The starting design is an 81-residue minibinder, modelled with its second helix lying across the target and its first helix and third strand touching on either side. The target is a PTS system sorbose subfamily IIB component from Erysipelotrichaceae.

Target sequence: MNILNCRVDDRLVHGCVATMWVPKLHVERVLCIDDESANNPMLKNALRMATPNGVFLSVLTHEKAVENLKADRYQNQAVMIVAKSPKTFLTLVDNGIPVPSLTLGNLGNIDKTADSVVISRYITVNDEEAAALEQLHEKGVRLEAKLQPADDAIADFYQVMKDKRKS

Starting binder: MSSLREIADDLERALDEVGISYLSIRIDGKTITVDLPNRKIYYAGILLSYAILQRDGSSKAYRFYYEKLPDFYRVRMERLD

In silico complex, binder last:
Amino acid sequence: MNILNCRVDDRLVHGCVATMWVPKLHVERVLCIDDESANNPMLKNALRMATPNGVFLSVLTHEKAVENLKADRYQNQAVMIVAKSPKTFLTLVDNGIPVPSLTLGNLGNIDKTADSVVISRYITVNDEEAAALEQLHEKGVRLEAKLQPADDAIADFYQVMKDKRKS
Amino acid sequence: MSSLREIADDLERALDEVGISYLSIRIDGKTITVDLPNRKIYYAGILLSYAILQRDGSSKAYRFYYEKLPDFYRVRMERLD
């Protein structure tokens, strides 16, 4: 299995994912894990149109993604996995799928609740998301925050998040 | 480059086809603003990008802003030309 990048982006496949990350990493397949999109032909078409020509797109439910990744269906392809929530990647790890690192691109900036904490301009984390990120960290997943490839990363995202949340 | 009215009309049809409820779609100058009653704002953004790509072939001339307001969600699309 050749997973080049795992990314949280609540906008899925558009913006800098489609125009910068996919070309820069020479991605052959984008694996978009999102149940609503997977079950809606129009949303799939929209994501397909946003994906660069020459790049394969799979829009999968969580269940189907776990099934396909466990079966090593993409073993000879350079894959980028995109989902709206860090909980998706915790699900992958809990099912034995390797996620050595996770890039947080866009998360929760508009979904502020009483428990939300701003970590950076594009990353806001509530308690549920923080718990998932903590579990990912405990399971050895390296966490970074980075919007565009040319940006400086928050390379030790877990420590920055812990400091800002002080729980 | 297509008119913002044409893009907004395509967006309305796409939202209807997907079944995404919205409160309003407005055009002000170079901006399309969509207000929604729920968190499907990112799907509305995806469909707005789809409407642009269908007509213009590229979304590079457009910027998207996403907001949660007290009583609704908003996506704005600004044309940068």
């Amino acid at each position: 299995m050749n997973i080049l990048n795992c990314r949280v982006d609540d906008r899925l496949v558009h913006g800098c994912v489609a125009t910068m990350w996919v070309p820069k990493l020479h991605v052959e397949r984008v694996l978009c894990i999102d149940d609503e999109s997977a079950n809606n032909p129009m949303l799939k078409n929209a994501l397909r149109m946003a994906t660069p020509n020459g790049v394969f797109l799979s829009v999968l439910t969580h269940e189907k993604a776990v099934e396909n990744l466990k079966a090593d269906r993409y073993q000879n392809q350079a894959v980028m996995i995109v989902a709206k929530s860090p909980k998706t990647f915790l699900t992958l790890v809990d099912n034995g799928i390797p996620v050595p690192s996770l890039t947080l691109g866009n998360l929760g900036n508009i979904d502020k609740t009483a428990d939300s904490v701003v970590i950076s301009r594009y990353i806001t984390v509530n308690d549920e998301e923080a718990a998932a990120l903590e579990q990912l960290h405990e399971k050895g997943v390296r966490l970074e925050a980075k919007l565009q490839p040319a940006d400086d990363a928050i390379a030790d995202f877990y420590q920055v998040m812990k400091d800002k949340r002080k729980s | 480059m297509s008119s913002l009215r044409e893009i907004a009309d395509d967006l309305e049809r796409a939202l209807d086809e997907v079944g995404i409820s919205y409160l309003s779609i407005r055009i002000d100058g170079k901006t399309i603003t969509v207000d929604l009653p729920n968190r499907k704002i990112y799907y509305a953004g995806i469909l707005l990008s789809y409407a642009i790509l269908q007509r213009d072939g590229s979304s590079k001339a457009y910027r998207f802003y996403y907001e949660k307001l007290p009583d609704f969600y908003r996506v704005r699309m600004e044309r940068l030309d």

Every structure and binding outcome here is computed, with no measured affinity behind it. Substitutions are always in the binder, and each candidate is built from the best design so far, the working design.

## Candidate 1

Does V18->T/Y50->K weaken the binder's interaction with the target? Yes, it is predicted to weaken greatly, and no reliable pose emerges. Binder V18 ordinarily touches target N40, M42 and L43, while binder Y50 covers target M42, N45, A46 and M49. More polar replacements may suit this largely greasy surface poorly.

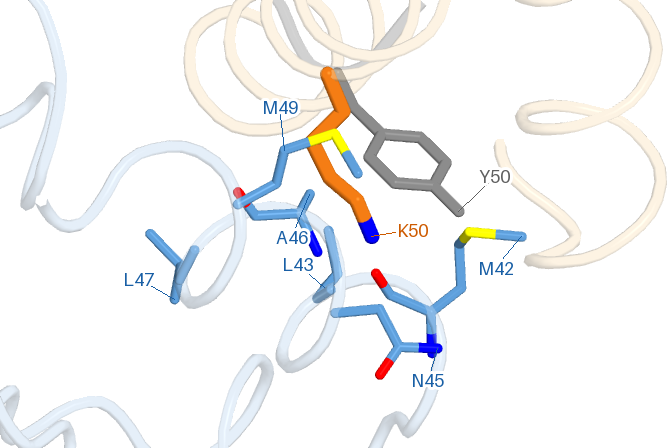
Y50->K overlaid on the earlier pose near target M42, A46 and M49, with the old side chain gray, the new orange and target residues blue. Here and below, any dashes link polar atoms that lie close in one sampled model; the text goes by what most predictions agree on, which may be fewer bonds.

## Candidate 2

Does Y42->H/Y50->H hurt binding? Yes, predicted binding suffers badly. Binder position 42 loses its hydrogen bond to target D10 and its contact with target R11. Position 50 gains a hydrogen bond to target N45 but leaves target M42. The smaller rings may cover too little surface.

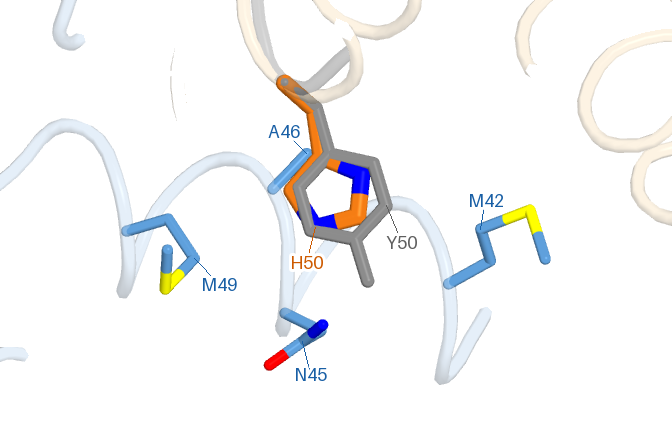
Y50->H beside target M42, N45, A46 and M49.

## Candidate 3

Does Y42->R/Y66->F bring stronger binding than the working design's? No, computed binding weakens sharply, leaving the pose uncertain. Both original tyrosines rest against target R11 and I110. An arginine might pair with target D10 but be repelled by target R11, though neither substitution is tested alone.

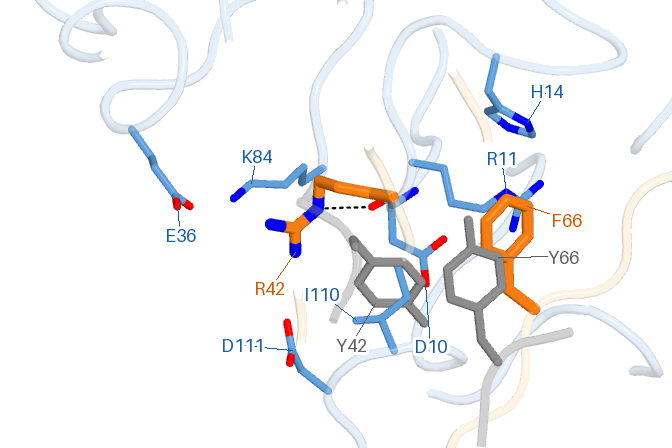
Y42->R/Y66->F near target D10, R11 and I110.

## Candidate 4

Does R39->M/Y43->L leave the target more firmly bound? No, far less firmly in the prediction, which finds no dependable arrangement. Binder Y43 normally hydrogen-bonds to target D34 and K84, which leucine's side chain cannot do. Methionine also removes a positive charge beside target D111, so either loss could matter.

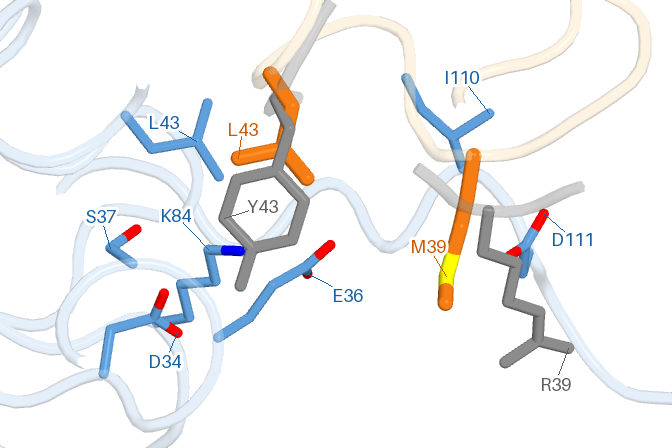
R39->M/Y43->L near target D34, K84 and D111.

## Candidate 5

True or false: with I46->L/S49->N, the binder binds less well than the working design. False; it is predicted to bind better. Binder L46 keeps the contact with target L47 and adds target H14. Binder N49 rests against that same histidine, which the shorter serine only grazes. Both probably help fill space there, and this becomes the working design.

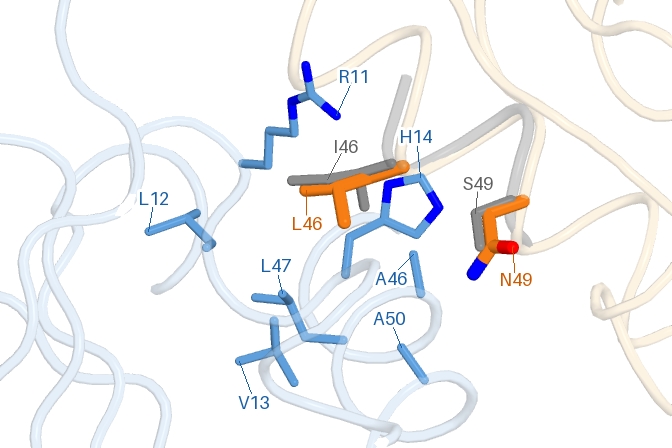
I46->L/S49->N beside target H14 and L47.

## Candidate 6

Is V18->A/E67->R/M77->A neutral for binding? No, the predicted benefit is large. Binder A18, in the first helix, gives up target L43, keeps target M42 and gains a backbone hydrogen bond to target N40, perhaps because alanine allows a closer approach. Position 67 still only brushes target I110, and position 77 makes no lasting contact. Credit cannot be divided, and all three substitutions join the working design.

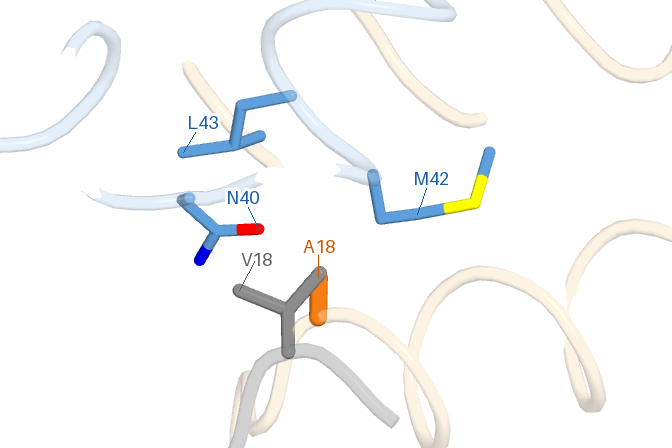
V18->A beside target N40, M42 and L43.

## Candidate 7

Does A18->V/K40->R/L53->W weaken the interaction? Yes, the modelled interaction is much weaker. Restoring valine removes the backbone hydrogen bond to target N40. Binder R40 preserves the salt bridge to target E36, while binder W53 keeps target M49 but loses target A50. The result fits a preference for alanine at position 18 without proving it.

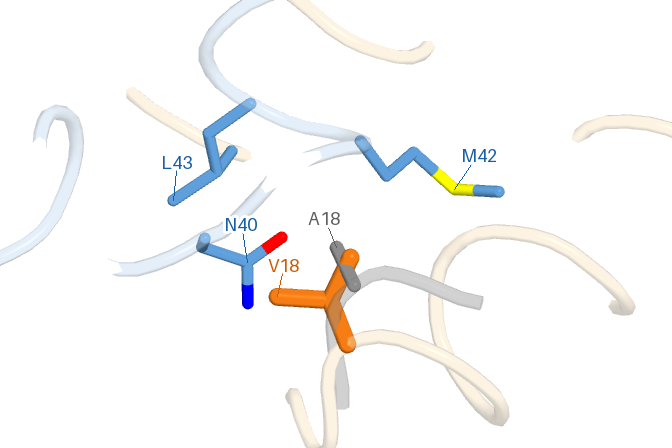
A18->V beside target N40, M42 and L43.

## Candidate 8

Does R39->K/I41->V/Y42->H hurt binding? No, predicted binding is essentially unchanged, and the working design stays. Lysine maintains the working design's salt bridge to target D111, while valine nearly loses target I110. Histidine again drops the hydrogen bond to target D10. Its tolerance here points toward Y50->H as candidate 2's problem, although the backgrounds differ.

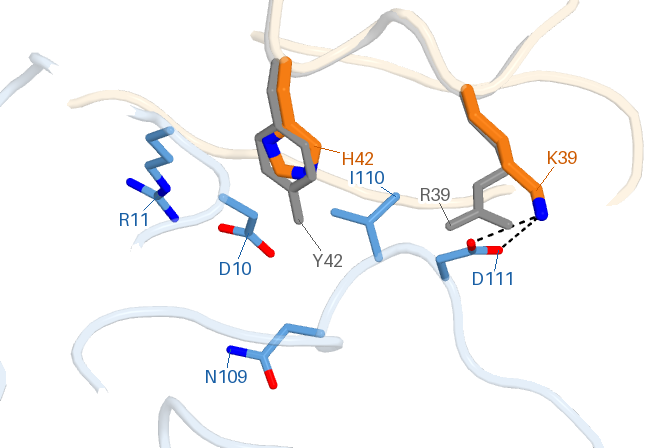
R39->K/Y42->H near target D10, R11 and D111.

## Candidate 9

Does Y66->L/R67->P produce stronger binding? No, binding is expected to be far weaker. In the working design, Y66 lies against target R11 and I110 and hydrogen-bonds to target H14; leucine merely skims target R11. Proline, lacking a backbone NH, may also disturb the binder's third strand.

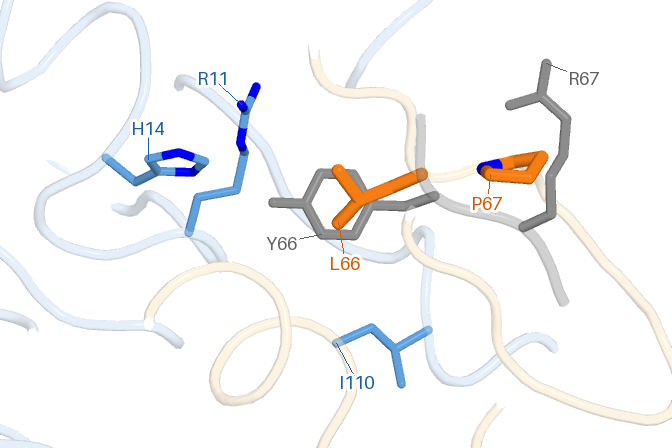
Y66->L/R67->P near target R11, H14 and I110.

## Candidate 10

Is the target held more firmly with Y43->D/Q54->F? No, less firmly, by prediction. Binder D43 forms a salt bridge with target K84, but loses the hydrogen bond to target D34 and puts negative charge near target E36, which plausibly outweighs the gain. Position 54 hardly reaches target M49 with either side chain.

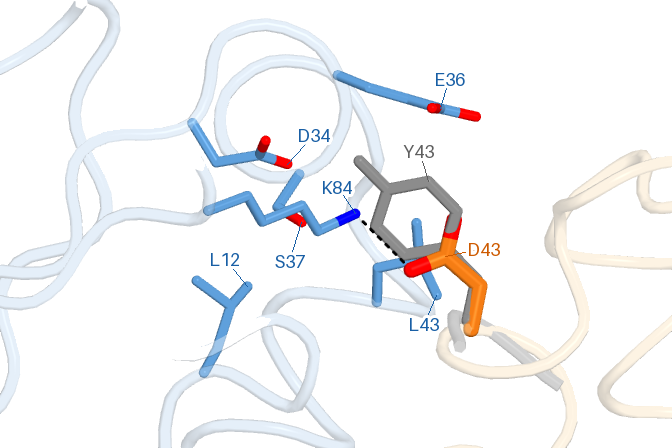
Y43->D among target D34, E36, L43 and K84.

## Candidate 11

True or false: A18->K/R39->K/I41->L makes the binder bind less well. True; predicted binding falls steeply, with no trustworthy pose. Candidate 8 tolerates R39->K, so suspicion falls on the others. A long lysine may crowd the snug spot by target N40 and M42, or leucine may fit poorly against target I110.

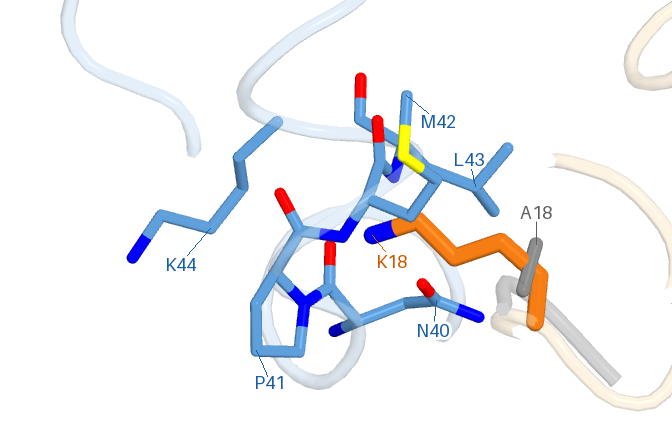
A18->K overlaid on the earlier pose near target N40, M42 and L43.

## Candidate 12

Is I20->A/Y43->N/L53->E a neutral change? No, it is computed to be detrimental. Binder N43 hydrogen-bonds to target E36 instead of target D34 and K84, probably lacking tyrosine's reach. Binder E53 loses target A50, and position 20 loses a marginal touch on target E36. Elsewhere, hydrogen bonds to target D10 and H14 disappear, suggesting a wider shift.

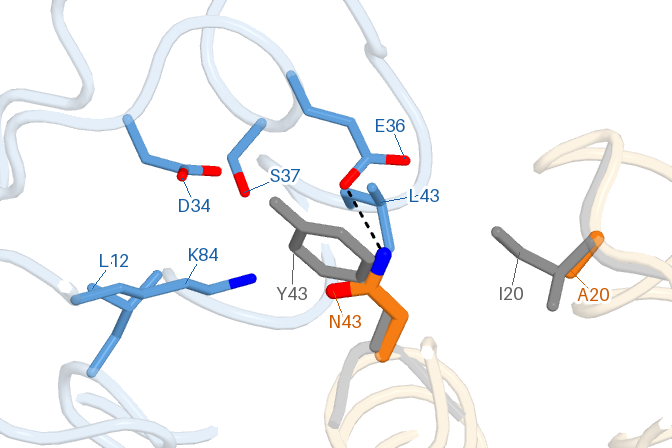
I20->A/Y43->N near target D34, E36 and K84.

## Candidate 13

Does Y42->F/Y43->R weaken the interaction? Yes, severely in the prediction, and the binder has no convincing placement. Phenylalanine cannot hydrogen-bond to target D10, but candidate 8 manages without that bond. Binder R43 is the likelier cause, replacing a ring that packs against target L43 and bringing positive charge toward target K84.

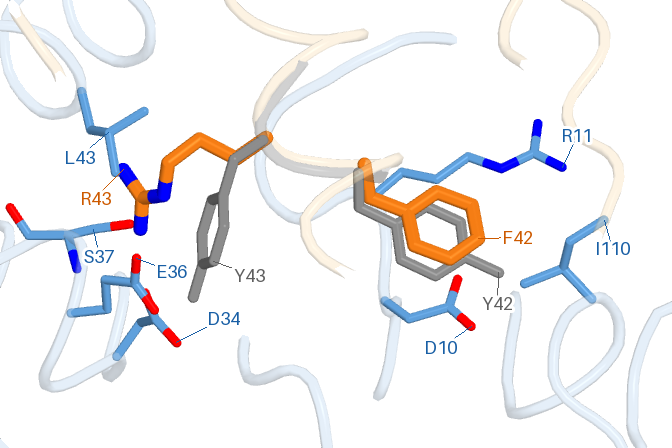
Y42->F/Y43->R overlaid on the earlier pose near target D10, D34 and E36.

## Candidate 14

Does F64->R/R67->Q hurt binding? Yes, modelled binding is much poorer and the pose unresolved. The working design's F64 sits against target H14, whereas its R67 scarcely meets the target. Exchanging the aromatic ring for a flexible, charged chain is therefore the more plausible explanation.

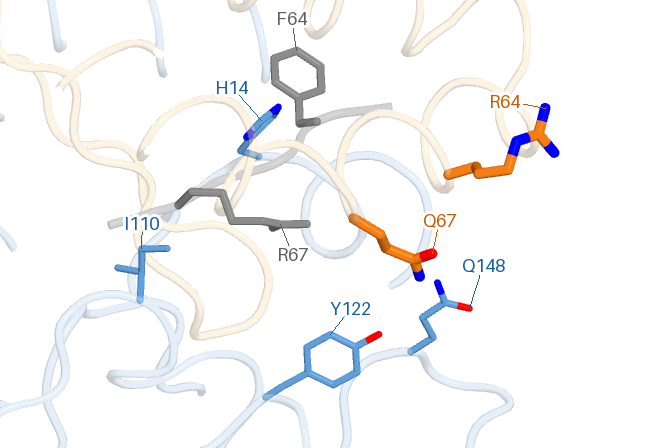
F64->R/R67->Q overlaid on the earlier pose near target H14 and I110.

## Candidate 15

Does S2->A/L53->K bring stronger binding? No; predicted binding roughly matches the working design, which is retained. Binder K53 loses target A50 but still touches target M49 and hydrogen-bonds to its backbone, perhaps compensating. Binder position 2 has no persistent target contact either way.

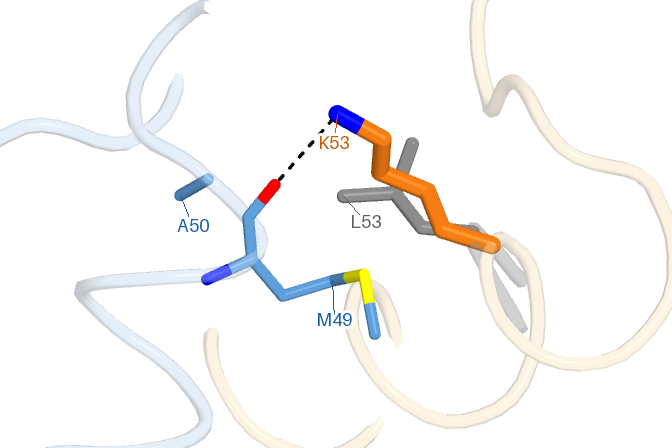
L53->K beside target M49 and A50.

## What the target wants

The best design overall is candidate 6, carrying V18->A/I46->L/S49->N/E67->R/M77->A. It has a confidently modelled interface and is predicted to bind far better than the start.

Final binder: MSSLREIADDLERALDEAGISYLSIRIDGKTITVDLPNRKIYYAGLLLNYAILQRDGSSKAYRFYYRKLPDFYRVRAERLD

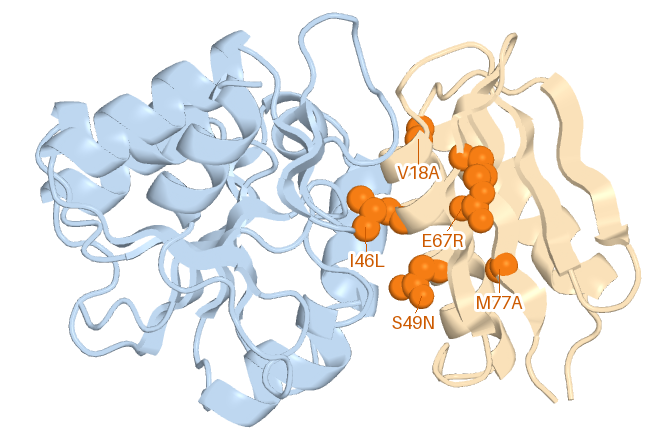
The final complex, with the target pale blue, the binder pale orange and side chains changed from the start as orange spheres.

These preferences are inferred from grouped substitutions. The predictions favor binder Y43 bridging target D34 and K84, Y50 covering the methionine-rich target helix, and Y66 against target R11, H14 and I110. They also favor binder L46, N49 and aromatic F64 near target H14, and a small alanine at position 18 beside target N40. The best design pairs positive side chains at binder positions 39 and 40 with target D111 and E36.

Binder position 42 can accept histidine and position 53 lysine, at least in the combinations tried. The predictions discourage enlarging position 18, introducing proline into the third strand, or replacing the rings at 43, 50, 64 and 66, even when the replacement offers a new hydrogen bond or salt bridge.